# Designing a minibinder against a helix-hairpin-helix protein

A tyrosine, flanked by alanine, proline and glycine, marks the binding site on this target, a helix-hairpin-helix DNA-binding motif class 1 domain-containing protein from Balneolaceae.

Target sequence, possibly a single domain: MEVPKETASETEAEEVEPVSDIININTASLQQLQKLDGIGPAYAQRILDYREANDGFDSIDELVNVKGIGEKRLENIRPYIKLED

Starting binder, 64 residues: SDQDDREELTAAAEILADIARTQGVAAARRMFREMYRWYVRNGFKAHFLRDFTRAVRRIIRANQ

Co-folded model of the target and the binder:
């Protein structure tokens, strides 16, 4: 009988962690961006596309350059985003 | 609202069409499944899900 072990399954328990709800828009995944109010998968993908095309965000205000994100949507999410950890 | 749903559908279709054109149909299908699950979780109604699925089938067909 084998006892493989050990193994890799123990490391999966460590993925339960971020206690912070502030999302780094320069590193966030598509799934993380969708936690932002008013940001569904389409707008989250637009954020990722802009980030890729512009080599990241240099300021939070730059989000208004993402199609469909205006000042209202930006103000709603501003308290929940950051540029760096 | 029906207007908000139309705007969401339009945005989703544009994204998937771009993905299909630049990354291929398989990538567009993967994103479609992620979007569909999100719409279900967030309470989008059956008519929206039907319309979204129909739009995406047209996109996939056009890019094969």

All structures and binding effects here are computed, not measured, and may be mistaken.

The tyrosine is target Y43, in a helical stretch from P41 to R46 that follows a loop at G40. Binder helices 1 and 2 face this site. Each round makes replacements in the binder and is compared with the reference, the best design so far.

## Round 1: D5N, E7D, I15V

In binder helix 1, D5 and E7 have no lasting target contact, while I15 rests against target A42, Q45 and R46. What do these replacements do?

Prediction: The variant is expected to bind much more tightly and becomes the reference. V15 keeps target A42 and Q45 but leaves R46, D7 grazes Y43, and N5 makes no contact. Valine may fit more comfortably, though its effect is not isolated.

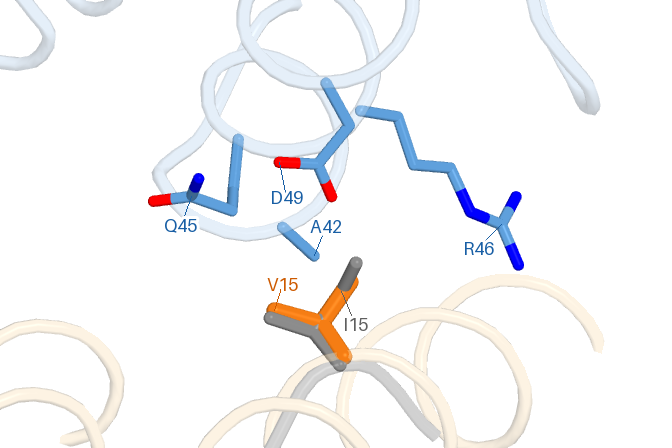
I15V beside target A42, Q45 and R46, with the old side chain gray, the new one orange and target residues blue. The close-ups each come from a single predicted structure, whose polar contacts are dashed; the text counts only contacts that most of the models share.

## Round 2: T10Y, A11D

Binder T10 brushes target R46, and A11 sits against Y43. How do tyrosine and aspartate compare?

Prediction: They are strongly disfavored by the calculation. D11 hydrogen-bonds to target Y43 and forms a salt bridge with R46, while Y10 finds no partner. Confining a charged group may cost more than those bonds repay.

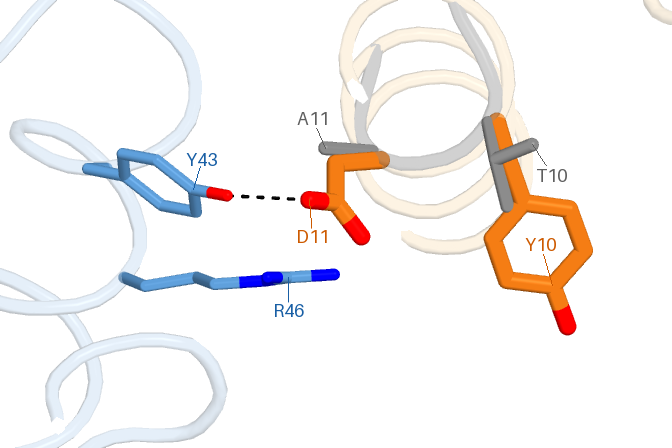
A11D and T10Y near target Y43 and R46, with the old binder overlaid on the new pose.

## Round 3: T10D, E34L, Y39D

Binder T10 skims target R46. In helix 2, E34 hydrogen-bonds to target Q31 and Q34, and Y39 grazes A42. What follows?

Prediction: The variant is far inferior by the score. L34 only brushes target L30 and P41, and neither new aspartate engages. Binder D4 gains a salt bridge with target R73 but also approaches D37, so repulsion may contribute.

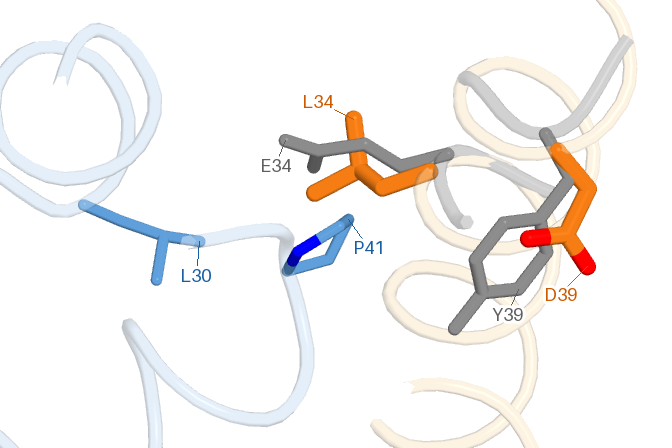
E34L and Y39D near target L30 and P41, with the old binder overlaid on the new pose.

## Round 4: E8I, A11Y

Binder E8 and A11 both lie against target Y43. What happens with hydrophobic side chains here?

Prediction: Binding is modelled as much weaker, and no reliable pose emerges. Tyrosine may be too large for alanine's space.

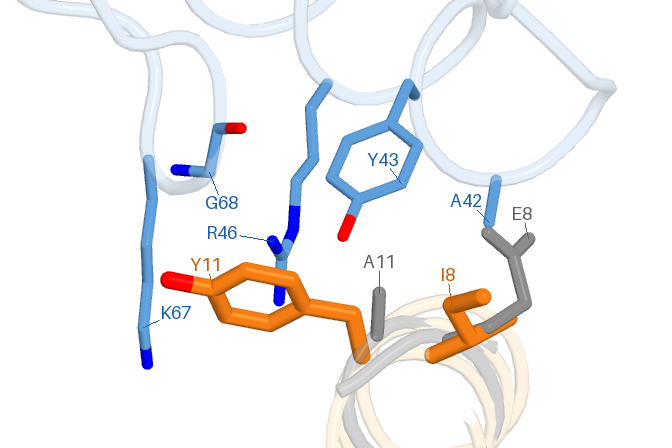
A11Y and E8I on the reference pose, near target A42, Y43 and R46.

## Round 5: V15A, E34D

Binder V15 touches target A42 and Q45, and E34 bonds to Q31 and Q34. What does shortening both do?

Prediction: It is expected to hurt greatly, leaving the binder's placement uncertain. Each shorter side chain may fall short of its partners.

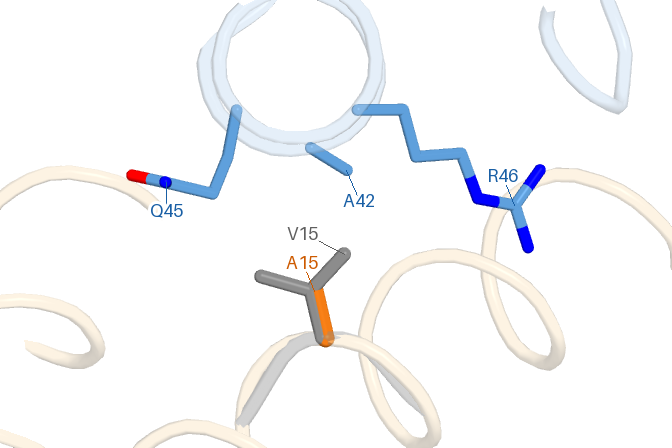
V15A on the reference pose, beside target A42, Q45 and R46.

## Round 6: A13V, T53V

Neither binder A13 in helix 1 nor T53 in helix 3 holds a target contact. Does valine make a difference?

Prediction: The pair is superior by the score and is carried forward. Neither valine engages the target, so contacts cannot explain the gain; the binder's own packing might.

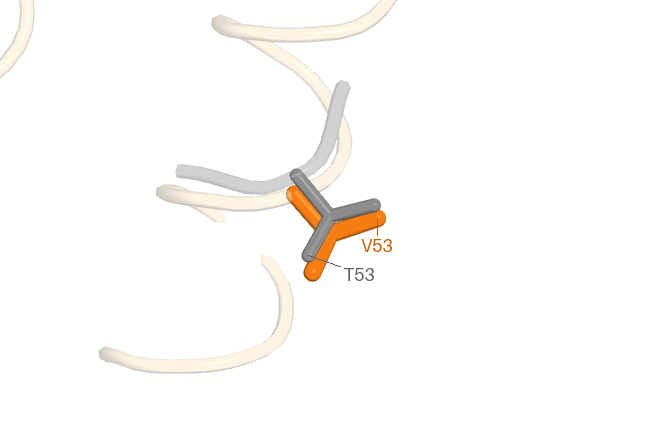
T53V, with no target residue near enough to draw.

## Round 7: E8W, M35I

Binder E8 meets target Y43, and M35 in helix 2 covers P41 and A42. How do the replacements fare?

Prediction: The calculation disfavors them. W8 still meets target Y43, but I35 reaches only P41. Methionine's longer, flexible chain may cover this nonpolar patch better.

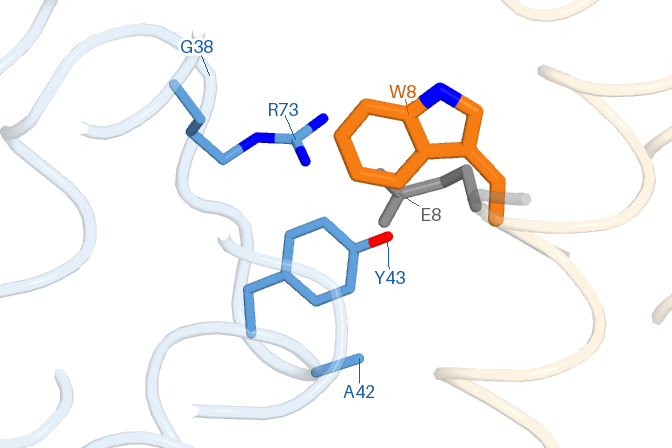
E8W among target G38, A42, Y43 and R73.

## Round 8: A11S, M31L, E34R

Binder A11 contacts target Y43. In helix 2, M31 contacts Q45, and E34 meets Q31, Q34 and P41. What is the combined effect?

Prediction: The variant is predicted to bind far more weakly. S11 adds a hydrogen bond to target R46, but L31 and R34 disengage, and binder W38 leaves target I39. These helix 2 losses may outweigh new bonds from helix 1.

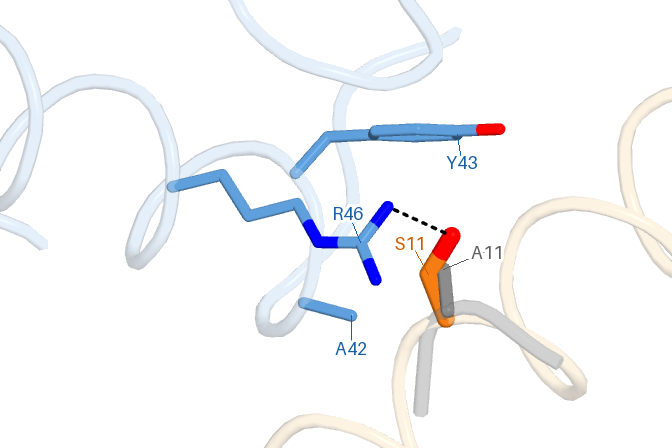
A11S beside target A42, Y43 and R46.

## Round 9: E8V, E14Q

Binder E8 rests on target Y43, while E14 in helix 1 forms salt bridges with R46 and K67. What does removing these charges do?

Prediction: It is expected to hurt. Q14 retains only a hydrogen bond to target R46, and V8 scarcely reaches Y43. Lost charge pairing is a plausible cause.

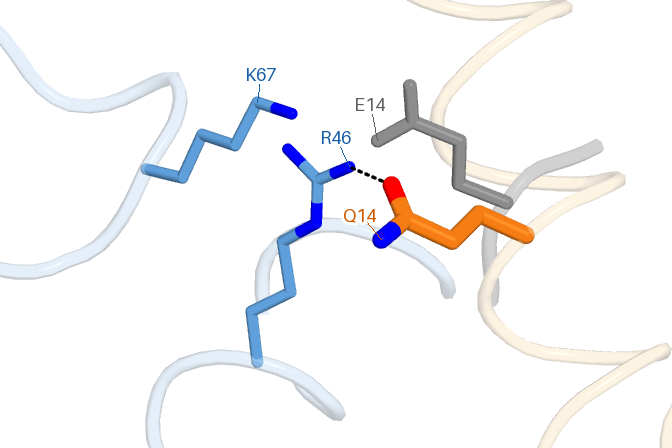
E14Q facing target R46 and K67.

## Round 10: T10V, A12K, E34D

Binder T10 and A12 lightly touch target R46 and A42, respectively, and E34 meets Q31, Q34 and P41. How does this combination rank?

Prediction: It is far inferior by the score, without a dependable pose. Lysine may crowd target A42, or aspartate may sit poorly at binder position 34.

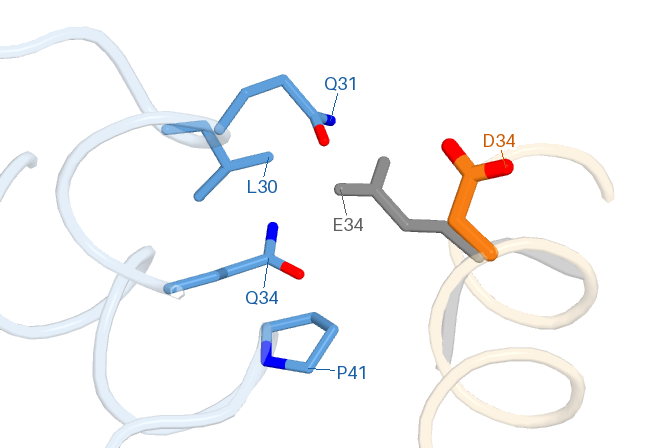
E34D on the reference pose, near target L30, Q31, Q34 and P41.

## Round 11: A12N, E14L, E34D

Binder A12 grazes target A42, E14 pairs with R46 and K67, and E34 bonds to Q31 and Q34. What results?

Prediction: Much weaker binding is computed, with no settled pose. Leucine cannot form salt bridges. E34D accompanies a lost pose again, though always alongside other replacements.

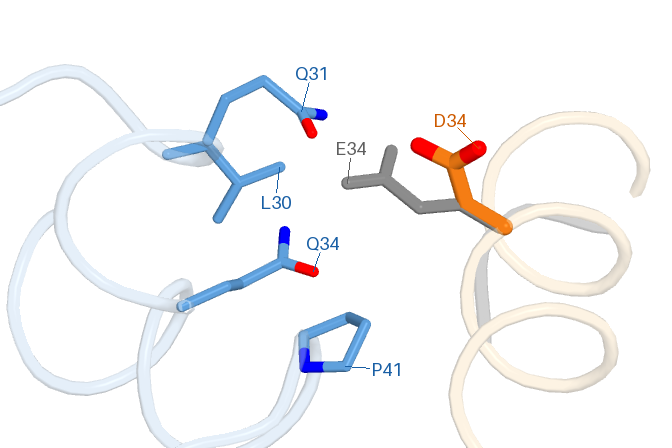
E34D overlaid on the reference pose, by target Q31, Q34 and P41.

## Round 12: A11P, W38K

Binder A11 touches target Y43, and W38 in helix 2 lies across I39, G40 and P41. How do proline and lysine perform?

Prediction: The calculation strongly disfavors them and cannot place the binder confidently. Proline may disrupt helix 1, and lysine lacks tryptophan's broad, flat packing surface.

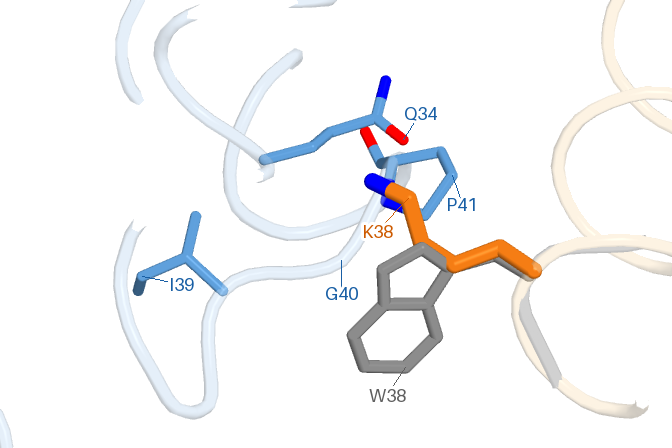
W38K on the reference pose, near target Q34, I39, G40 and P41.

## Round 13: A12E, V15I, Y39L

Binder A12 and Y39 skim target A42, while V15 presses on A42 and Q45. What happens around this alanine?

Prediction: The replacements are expected to hurt badly, and the pose is unresolved. The starting binder accommodates I15, so suspicion falls more on E12, L39 or the combination.

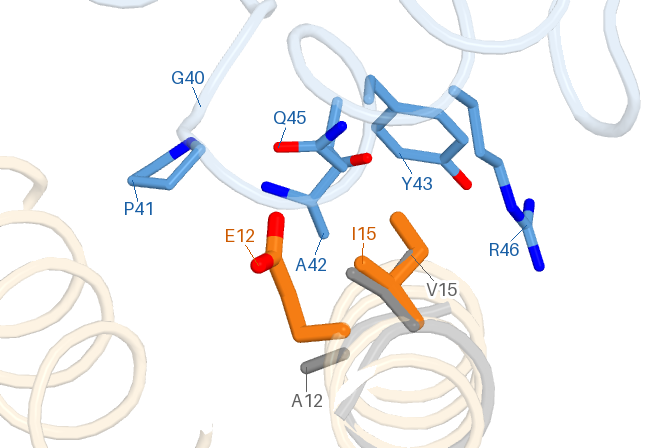
V15I and A12E on the reference pose, near target A42, Q45 and R46.

## Round 14: D7A, T10I, E14R

Binder D7 brushes target Y43, T10 brushes R46, and E14 pairs with R46 and K67. How does the site respond?

Prediction: The variant is predicted to bind much more weakly and has no convincing pose. R14 would face positive target residues, probably turning attraction into repulsion.

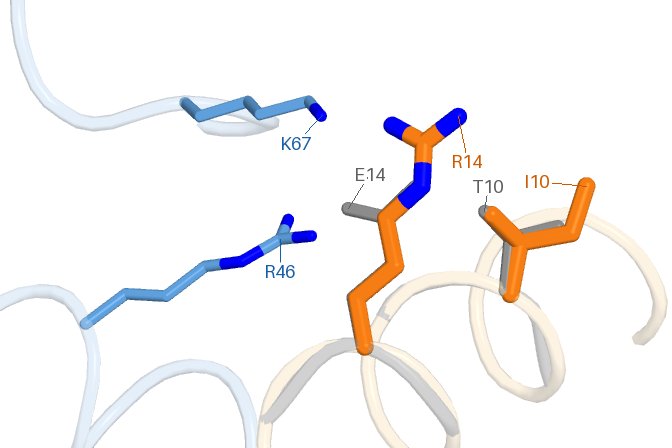
E14R and T10I on the reference pose, facing target R46 and K67.

## Round 15: E8Y, E34V

Binder E8 contacts target Y43, and E34 meets Q31, Q34 and P41. What do tyrosine and valine offer?

Prediction: The variant is about level by the score, and the reference stays. Y8 keeps target Y43 and hydrogen-bonds to the G38 backbone; V34 keeps only P41. The hydrogen bonds of binder E34 appear dispensable, or Y8 compensates.

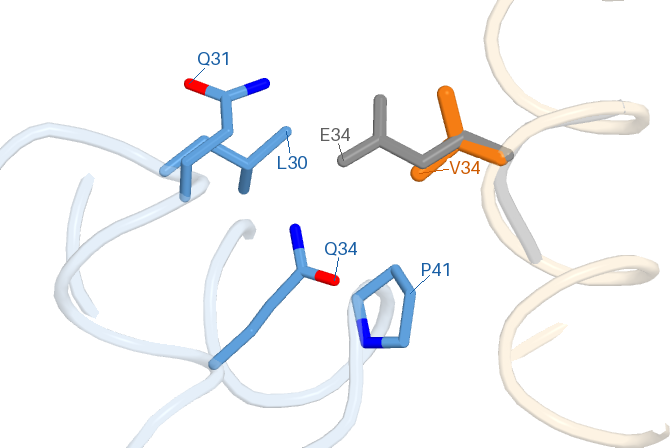
E34V near target L30, Q31, Q34 and P41.

## Round 16: F48R, R57M

Binder F48 and R57, in helix 3, have no persistent target contact. What does replacing them do?

Prediction: The calculation favors the pair, giving a new reference. Neither new residue engages the target, but the pose shifts. Binder D4 gains a salt bridge with target R73, E8 hydrogen-bonds to the G40 backbone, and E34 releases Q31, Q34 and P41. The benefit is presumably indirect.

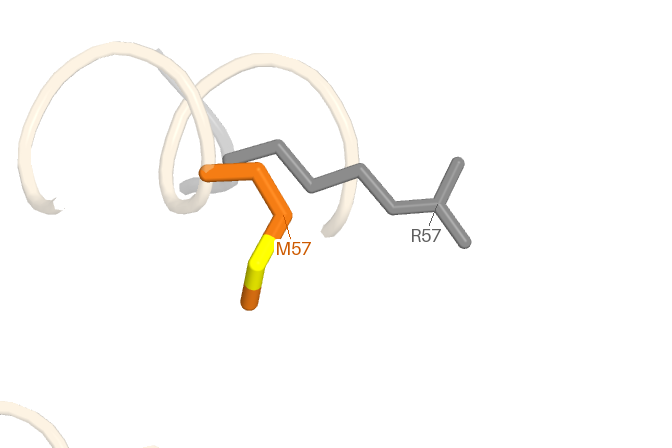
R57M, with no target residue within drawing range.

## Round 17: A12M, M31T, W38Y

Binder A12 grazes target A42 and M31 touches L30. W38 hydrogen-bonds to target Q34 and covers G40 and P41. How does this set compare?

Prediction: It is far inferior by the score. Y38 keeps the packing without the hydrogen bond, T31 loses contact, and M12 merely brushes target A42. The smaller helix 2 side chains may fit less well.

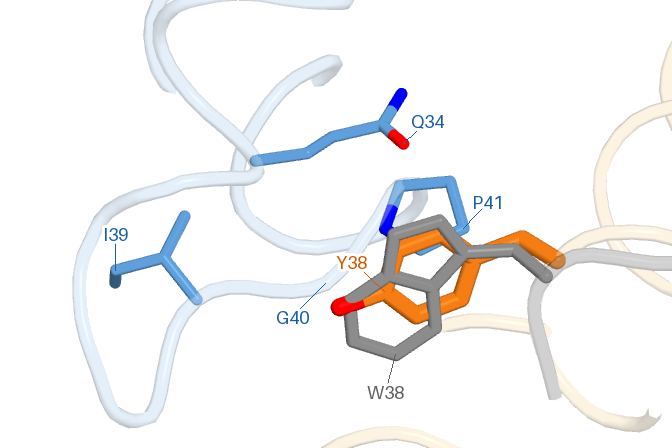
W38Y beside target Q34, I39, G40 and P41.

## Round 18: D7V, E8Q, E14Y

Binder D7 skims target Y43 and R73, E8 bonds to the G40 and A42 backbone, and E14 pairs with R46 and K67. What do neutral replacements do?

Prediction: They are expected to hurt considerably. Q8 bonds instead to the target backbone at G38 and G40, V7 grazes Y43, and Y14 hardly reaches R46. Lost electrostatic attraction is a likely reason.

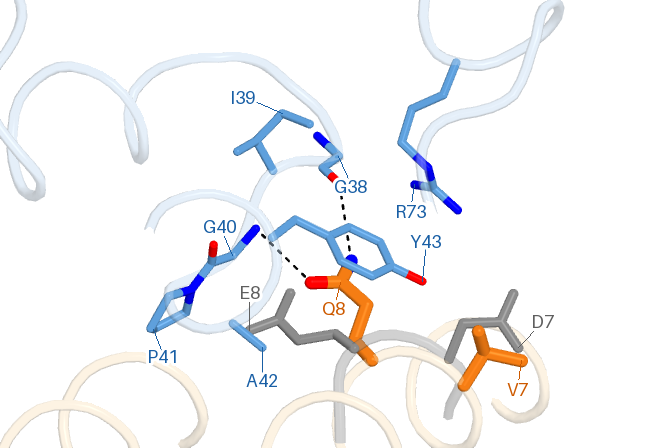
E8Q and D7V near target G38, G40, A42, Y43 and R73.

## Round 19: E8Q, E14L, M35Q

Binder E8 holds the target backbone at G40 and A42, E14 pairs with R46 and K67, and M35 covers P41 and A42. What is the effect?

Prediction: Far weaker binding is computed. Q8 bonds to target G38 and G40, L14 only brushes R46, and Q35 loses A42. Losses of charge pairing and nonpolar packing probably add up.

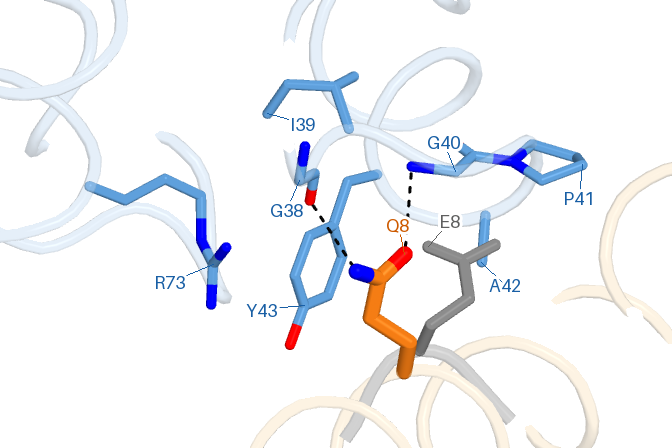
E8Q near target G38, G40, A42 and Y43.

## What this target wants

The best design comes from round 16 and carries D5N, E7D, I15V, A13V, T53V, F48R and R57M. It is far superior to the start by the score, with a confidently modelled interface.

Final sequence: SDQDNRDELTAAVEVLADIARTQGVAAARRMFREMYRWYVRNGFKAHRLRDFVRAVMRIIRANQ

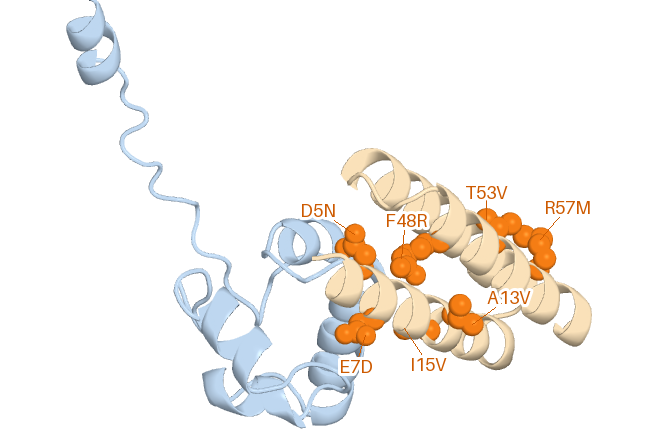
The final complex, with the target pale blue, the binder pale orange and side chains differing from the start as orange spheres.

Replacements always come in groups, so these preferences are inferences. On binder helix 1, the predictions favor acidic side chains: E14 for target R46 and K67, D4 for R73, and E8 for the backbone at G40 and A42, although tyrosine at position 8 is tolerated in an earlier pose. Between them, they favor compact nonpolar residues, with A11 against target Y43, A12 near A42, and V15 on A42 and Q45.

On helix 2, they favor large hydrophobic side chains: M31 on target L30, M35 over P41 and A42, Y39 on P41, and W38 across Q34, G40 and P41. Positions away from the interface also merit attention.

The calculation disfavors every tested variant that enlarges binder A11 or A12, removes the negative charge of E14, replaces M31, M35, W38 or Y39, or puts aspartate at position 34.